FliS is a bacterial chaperone that escorts flagellin before its export. The binder designed against it here is a nanobody of 114 residues.

Target sequence: MANAYGKARQRFVEQEIMNAPVQKLVLMVYDLIITSLQKGDIFKARSAIKELIDGLDFENGGEVAKNLMSLYEYAYRLIGENQIEEASKVFEELREAWVQAFFPNGY

Starting nanobody: QVQLVESGGGLVQVGGSLRLSCVVSGSVSSLSTAGWYRQAPGKRREMVADISFDGSLDYAGSVKGRFTISRDNAKKTSYLQMNNVKPEDTGVYYCRLLLVIDYWGQGTQVTVSS

Backbone model:
Amino acid sequence: MANAYGKARQRFVEQEIMNAPVQKLVLMVYDLIITSLQKGDIFKARSAIKELIDGLDFENGGEVAKNLMSLYEYAYRLIGENQIEEASKVFEELREAWVQAFFPNGY
Amino acid sequence: QVQLVESGGGLVQVGGSLRLSCVVSGSVSSLSTAGWYRQAPGKRREMVADISFDGSLDYAGSVKGRFTISRDNAKKTSYLQMNNVKPEDTGVYYCRLLLVIDYWGQGTQVTVSS
């Protein structure tokens, strides 16, 4: 199945504007990862992280995209090392920062 | 809200040393990357040094071996130790914090005098 985040990213790169639907999709994927880790569904969590990585726009996202890539790779590795609580903490902190930055009045 | 405040700028003799500090107020994750940038008159803002969440360091070639970036996550502070300063180090120095968006300080002036 094609990654909807990646295809939406392609169209938004051409417009050079990131809109609220993409920001909401990212938040939903963070929630999916956290929930999957809580349930022990390692495959789903790692697949969702890959979707986040595939959707990153390095050309227009610049240093933010590079920073997120590093954190996603770190969390992916933690899961592979069975450090589930630490991996979940990365996404909990990212989720909180994402909400603060893009949804300051709540989601 | 997140706020970055630089301190420690001022006048320094060629060959001297200066230490810049950047204190972060507000709620911010230790997963952020801290950095220092500078802008000389008539030039673009350029990276000086970065320290990532995992401790990885990156320096501009012009300052390598002379400047050192460090951070203290408990104090929410990053530091730029400037040694053996040169006239070309003169400019406004900005601290930066990067996670899901960029945060920037208002800048502190460093002037290297002969």

The site is mostly helical, spanning the target's Glu63 to Tyr74 and Glu86 to Phe102, along with its N-terminal loop. Numbering runs sequentially along each chain and follows no antibody scheme. The structures and binding effects below are computed predictions, and none has been measured. Each mutant is built from, and compared with, the best design so far, called the current lead.

## Position 53, isoleucine

Problem: The nanobody's Phe53, in CDR2, rests against the target's Leu71 and Tyr74. What happens with isoleucine in its place?

Solution: The mutant is a poorer predicted binder, with no dependable placement on the target. Isoleucine is hydrophobic too, but probably cannot cover this patch as a flat ring does.

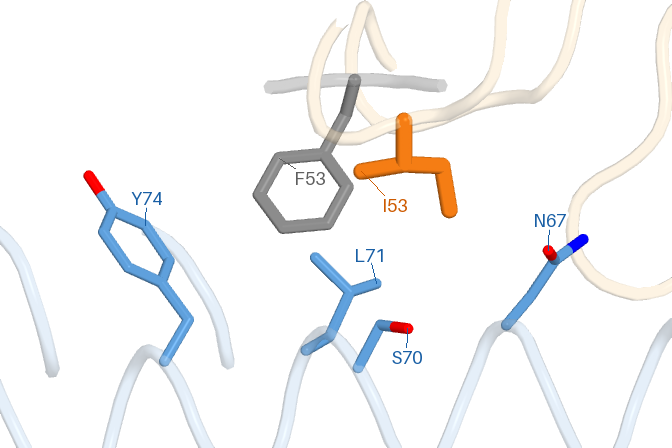
Isoleucine (orange) in place of Phe53 (gray), near the target's Asn67, Ser70, Leu71 and Tyr74 (blue). Dashes in these pictures mark polar contacts in a single prediction; the discussion ignores those that don't recur across predictions.

## Position 30, phenylalanine

Problem: Ser30 in the nanobody's CDR1 only grazes the target's Glu93. How does phenylalanine fare here?

Solution: It comes out level in the prediction and is not kept. The ring lies against the target's Lys89 and Glu93, whose charged, flexible side chains may offer little reward for hydrophobic bulk.

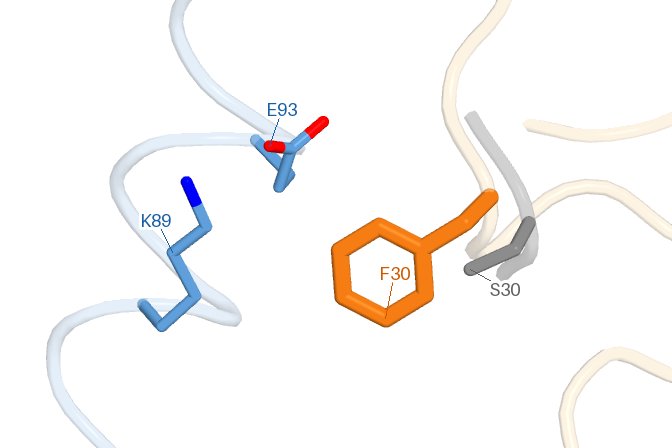
Phenylalanine in place of Ser30, with the target's Lys89 and Glu93.

## Position 31, alanine

Problem: CDR1's Leu31 nestles among the target's Leu71, Val90 and Glu93. What does alanine in place of Leu31 do?

Solution: The edit is computed to be strongly unfavorable, and the binding pose becomes uncertain. A lone methyl group likely leaves a hydrophobic gap between the helices unfilled.

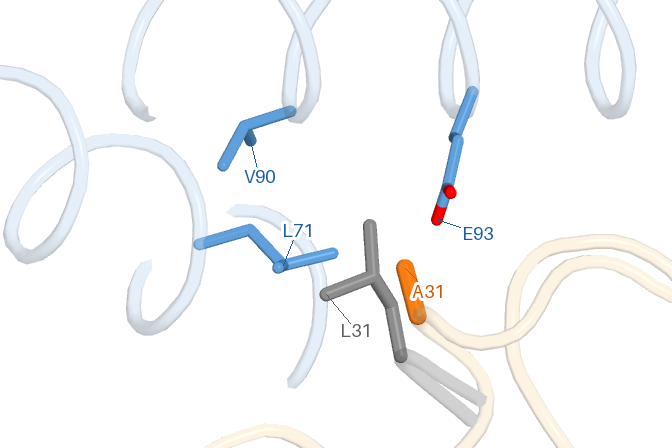
Alanine in place of Leu31, with the target's Leu71, Val90 and Glu93.

## Position 53, leucine

Problem: What about leucine in place of Phe53, the ring beside the target's Leu71 and Tyr74?

Solution: This mutant falls far behind in the prediction and has no reliable pose. Neither aliphatic replacement substitutes for phenylalanine, suggesting that ring shape matters beyond hydrophobicity.

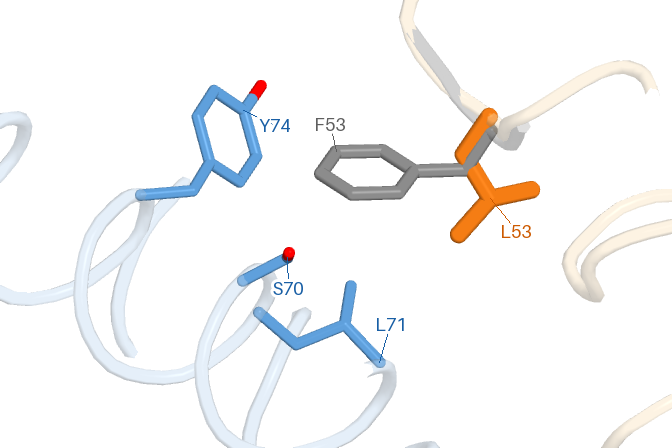
Leucine in place of Phe53, overlaid on the lead's pose, with the target's Ser70, Leu71 and Tyr74.

## Position 99, lysine

Problem: Leu99 in CDR3 contacts the target's Leu94 and Ala97, and makes a backbone hydrogen bond to its Asn67. What follows from lysine in its place?

Solution: The result is a much poorer predicted binder that cannot be placed with confidence. Burying a charge among nonpolar side chains is costly, which probably explains the drop.

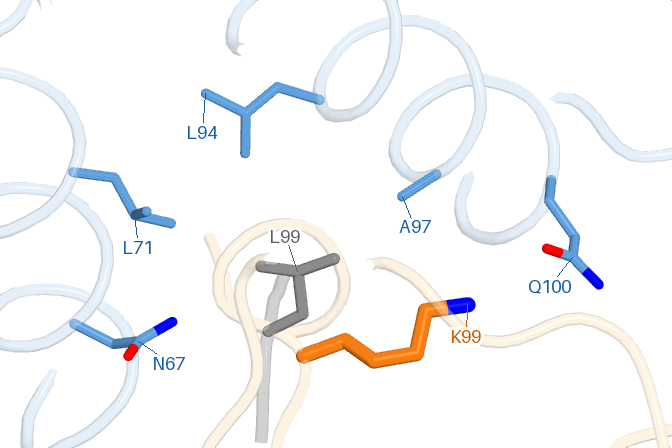
Lysine in place of Leu99, overlaid on the lead's pose, with the target's Asn67, Leu71, Leu94, Ala97 and Gln100.

## Position 101, lysine

Problem: Further along CDR3, Ile101 touches the target's Ala101 and Phe102. How does lysine fare here?

Solution: Predicted binding is about unchanged, so the current lead stays. Lysine keeps the same partners, perhaps using its carbon chain while its charge reaches water. Elsewhere, the nanobody's Ser27 gains a hydrogen bond to the target's Glu96, and its Arg96 loses contact with the target's Glu63.

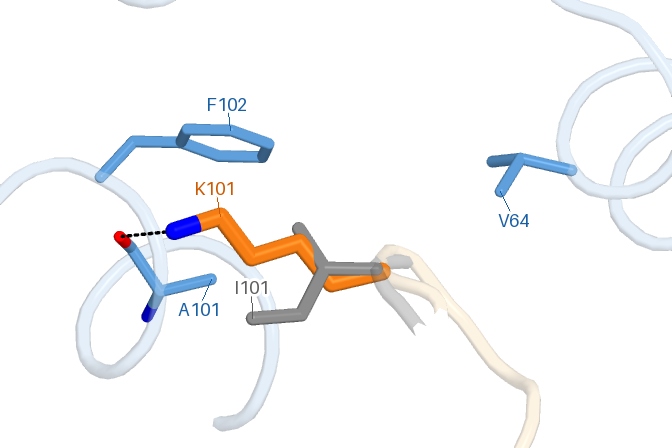
Lysine in place of Ile101, with the target's Val64, Ala101 and Phe102.

## Positions 29 and 53

Problem: The nanobody's Ser29 hydrogen-bonds to the target's Glu93, while Phe53 meets the target's Leu71 and Tyr74. What happens with glycine in place of Ser29 and tyrosine in place of Phe53?

Solution: The pair is computed to be neutral and is set aside. Gly29 hardly reaches Glu93, but the backbone at nanobody positions 30 and 31 now bonds to it, possibly compensating. Tyr53 keeps Leu71 and loses Tyr74. This fits a preference for a ring at 53, though the edits are not separated.

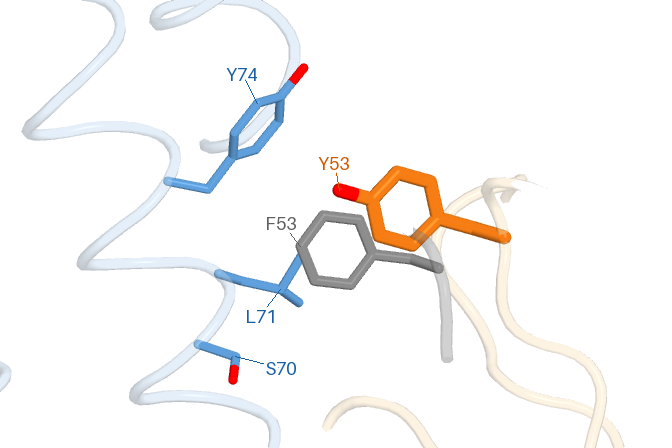
Tyrosine in place of Phe53, with the target's Ser70, Leu71 and Tyr74.

## Positions 31 and 101

Problem: The nanobody's Leu31 contacts the target's Leu71, Val90 and Glu93, and its Ile101 contacts the target's Ala101 and Phe102. What about tyrosine in place of Leu31, with valine in place of Ile101?

Solution: This is a better predicted binder, and both edits enter the current lead. Tyr31 keeps leucine's partners and adds the target's Lys89, while Val101 keeps isoleucine's. The nanobody's Ser30 also gains a backbone hydrogen bond to Glu93. A fuller fit at 31 is plausible, but neither edit can be credited alone.

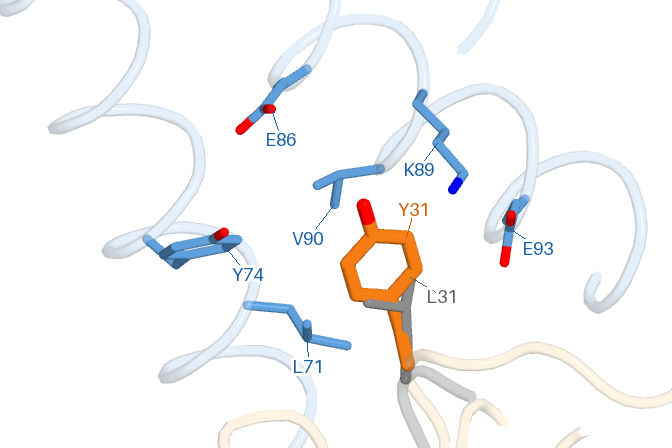
Tyrosine in place of Leu31, with the target's Leu71, Tyr74, Glu86, Lys89, Val90 and Glu93.

## Position 34, valine

Problem: Ala34 in CDR1 has no lasting contact with the target. What does valine in its place do?

Solution: The mutant comes out ahead in the prediction and becomes the current lead. Val34 makes no steady contact either, so it may act by bracing the loops from within. The nanobody's Ser27 gains a backbone hydrogen bond to the target's Gln100, Phe53 reaches the target's Ser70, and Arg96 forms a salt bridge with the target's Glu63, which CDR3's Leu98 releases.

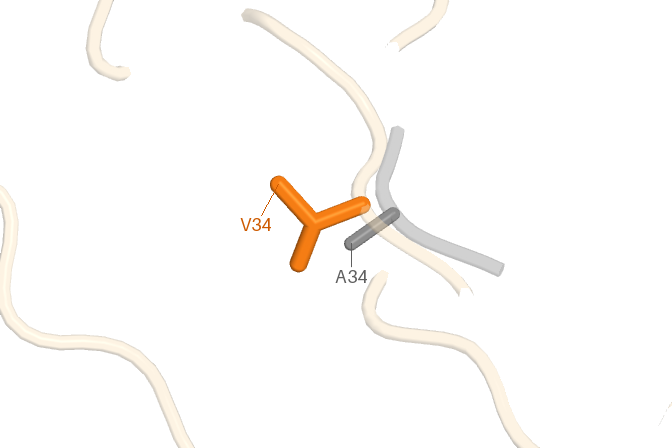
Valine in place of Ala34, with no target residue near enough to draw.

## Position 27, leucine

Problem: CDR1's Ser27 hydrogen-bonds to the target's Glu96 and, through the backbone, to its Gln100. How does leucine in place of Ser27 fare?

Solution: It is computed to be highly unfavorable. The pose shifts, with Leu27 now against the target's Lys89, Val90 and Glu93, and the nanobody's Ser29 loses its hold on Glu93. Leucine may be drawn toward a different patch at the expense of the established arrangement.

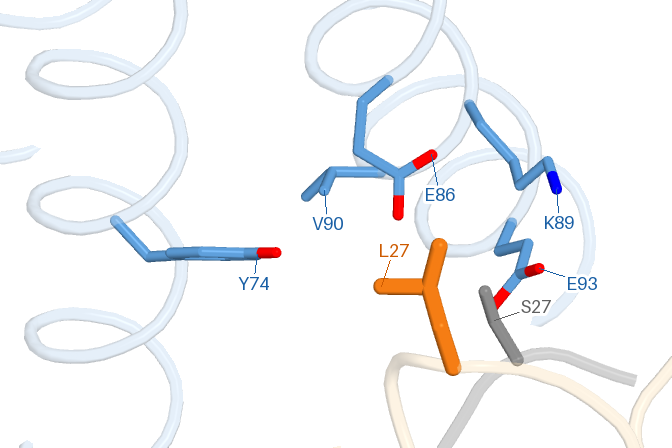
Leucine in place of Ser27, with the earlier binder overlaid on the mutant's pose, near the target's Tyr74, Glu86, Lys89, Val90 and Glu93.

## Position 27, phenylalanine

Problem: What about phenylalanine in place of the same Ser27, the partner of the target's Glu96 and Gln100?

Solution: This gives a better predicted binder, which takes over as the current lead. Phe27 lies across the target's Glu93, Glu96 and Ala97 and preserves the backbone bond to Gln100, although the nanobody's Leu99 loses touch with Ala97. A flat ring seems to suit this helix face in a way branched leucine does not.

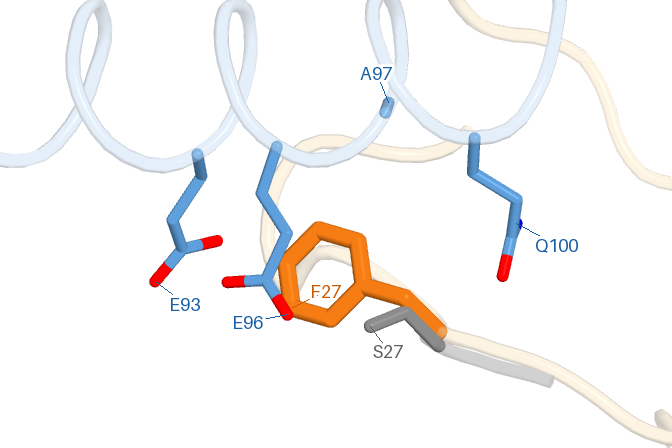
Phenylalanine in place of Ser27, with the target's Glu93, Glu96, Ala97 and Gln100.

## Position 27, glutamate

Problem: The nanobody's Phe27 covers the target's Glu93, Glu96 and Ala97. What happens with glutamate in its place?

Solution: The mutant comes out behind in the prediction. Glu27 retains the backbone bond to the target's Gln100, but covers less of the helix and sits close to the negatively charged Glu96. Repulsion and lost packing probably both contribute.

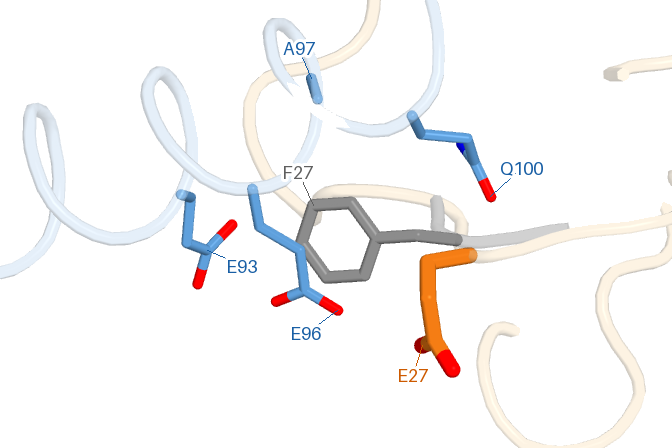
Glutamate in place of Phe27, with the target's Glu93, Glu96, Ala97 and Gln100.

## Positions 27 and 33

Problem: In CDR1, Phe27 lies along the target's Glu93, Glu96 and Ala97, and Thr33 just brushes the target's Asn67. What follows from serine in place of Phe27 and glycine in place of Thr33?

Solution: The mutant is a far poorer predicted binder, with no trustworthy pose. Serine alone would simply restore the previous lead, which docks well, so glycine is implicated in the lost pose. It may make the loop too flexible.

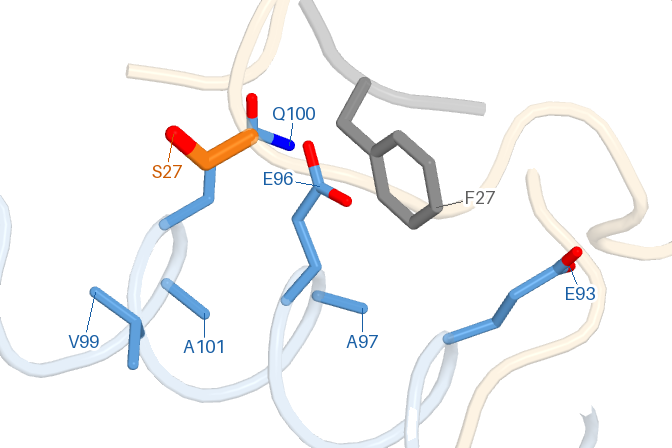
Serine in place of Phe27, overlaid on the lead's pose, with the target's Glu93, Glu96, Ala97, Val99, Gln100 and Ala101.

## Positions 102 and 103

Problem: In CDR3, Asp102 skims the target's Glu63 and Val64, and Tyr103 skims the target's Met1 and Ala101. What about glutamate in place of Asp102 and leucine in place of Tyr103?

Solution: The prediction shows little difference, and neither edit is kept. Glu102 stays marginal and Leu103 has no steady contact, suggesting that both lie at the fringe of the interface.

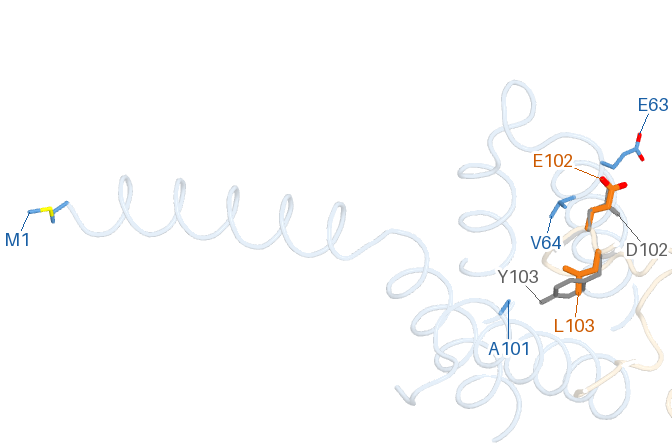
Glutamate in place of Asp102 and leucine in place of Tyr103, with the target's Met1, Glu63, Val64 and Ala101.

## Positions 27 and 102

Problem: The nanobody's Phe27 spans the target's Glu93, Glu96 and Ala97, while Asp102 lightly meets the target's Glu63 and Val64. How does lysine in place of Phe27 fare, with isoleucine in place of Asp102?

Solution: The combination is computed to be unfavorable. Lys27 forms a salt bridge with Glu96 and Ile102 settles against Val64, but the ring's broad contact and the backbone bond to the target's Gln100 disappear. An exposed salt bridge may not repay those losses, though either edit could be responsible.

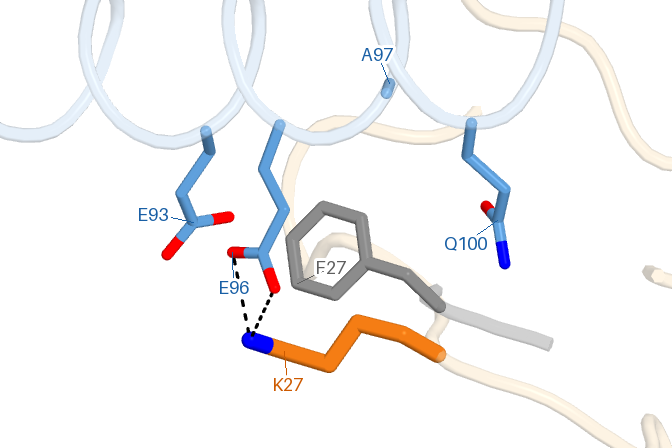
Lysine in place of Phe27, with the target's Glu93, Glu96, Ala97 and Gln100.

## Position 100, leucine

Problem: CDR3's Val100 sits against the target's Ala97 and Trp98. What does leucine in its place do?

Solution: It comes out far behind in the prediction. Leu100 additionally reaches the target's Leu68, yet the nanobody's Leu98 loses the target's Asn67 and its Val101 loses the target's Met1. The longer side chain may overfill a snug pocket and displace its neighbors.

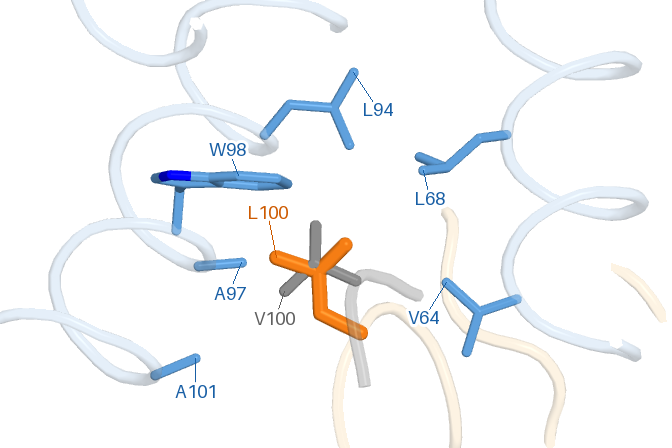
Leucine in place of Val100, with the target's Val64, Leu68, Leu94, Ala97, Trp98 and Ala101.

## Position 98, tyrosine

Problem: Leu98 in CDR3 touches the target's Val64 and Asn67. What happens with tyrosine in its place?

Solution: The mutant is a poorer predicted binder, so the current lead stands. Tyr98 keeps both partners and adds the target's Glu63, leaving the drop unexplained by its contacts.

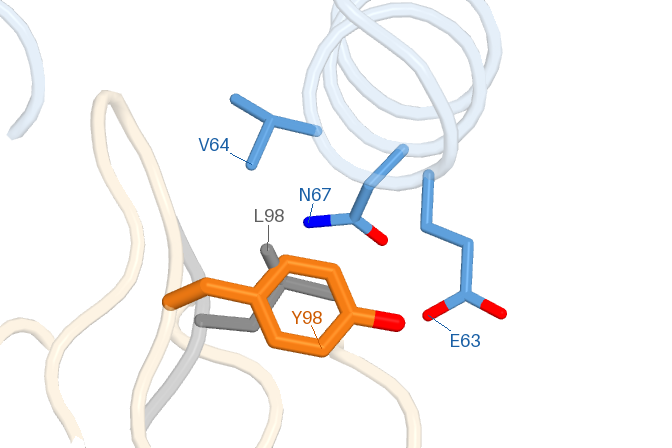
Tyrosine in place of Leu98, with the target's Glu63, Val64 and Asn67.

## What this target wants

The best design carries phenylalanine in place of Ser27, tyrosine in place of Leu31, valine in place of Ala34 and valine in place of Ile101. It is a far better predicted binder than the starting nanobody, and its interface is modelled with confidence.

Final nanobody: QVQLVESGGGLVQVGGSLRLSCVVSGFVSSYSTVGWYRQAPGKRREMVADISFDGSLDYAGSVKGRFTISRDNAKKTSYLQMNNVKPEDTGVYYCRLLLVVDYWGQGTQVTVSS

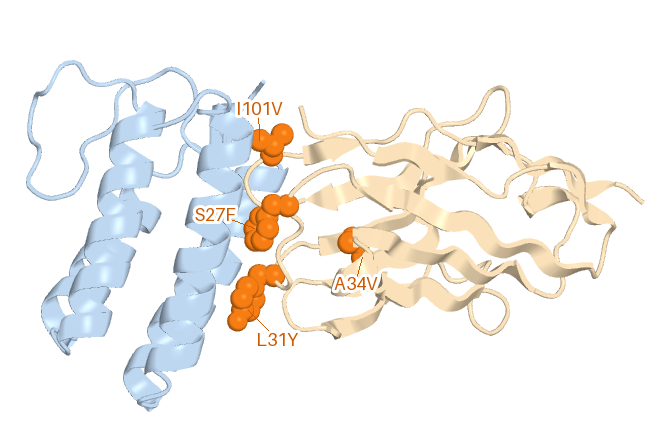
The final complex, with the target pale blue, the nanobody pale orange and the changed side chains as orange spheres.

The predictions favor aromatic rings at nanobody positions 27, 31 and 53. Phe27 covers the target's helix near Ala97, Tyr31 fills the space by its Leu71 and Val90 while hydrogen-bonding to its Glu86, and Phe53 meets its Leu71 and Tyr74. The nanobody's Ser29 and Ser30 add hydrogen bonds to the target's Glu93, and Val34 appears to help indirectly.

In CDR3, they favor closely fitted aliphatic side chains: Leu98 against the target's Val64 and Asn67, Leu99 against its Leu94, and Val100 against its Ala97 and Trp98. Position 101 is more tolerant, as positions 102 and 103 appear to be.

The edits to avoid, according to the predictions, are leucine or glutamate at 27, alanine at 31, probably glycine at 33, branched aliphatics at 53, lysine at 99, and extra bulk at 98 or 100.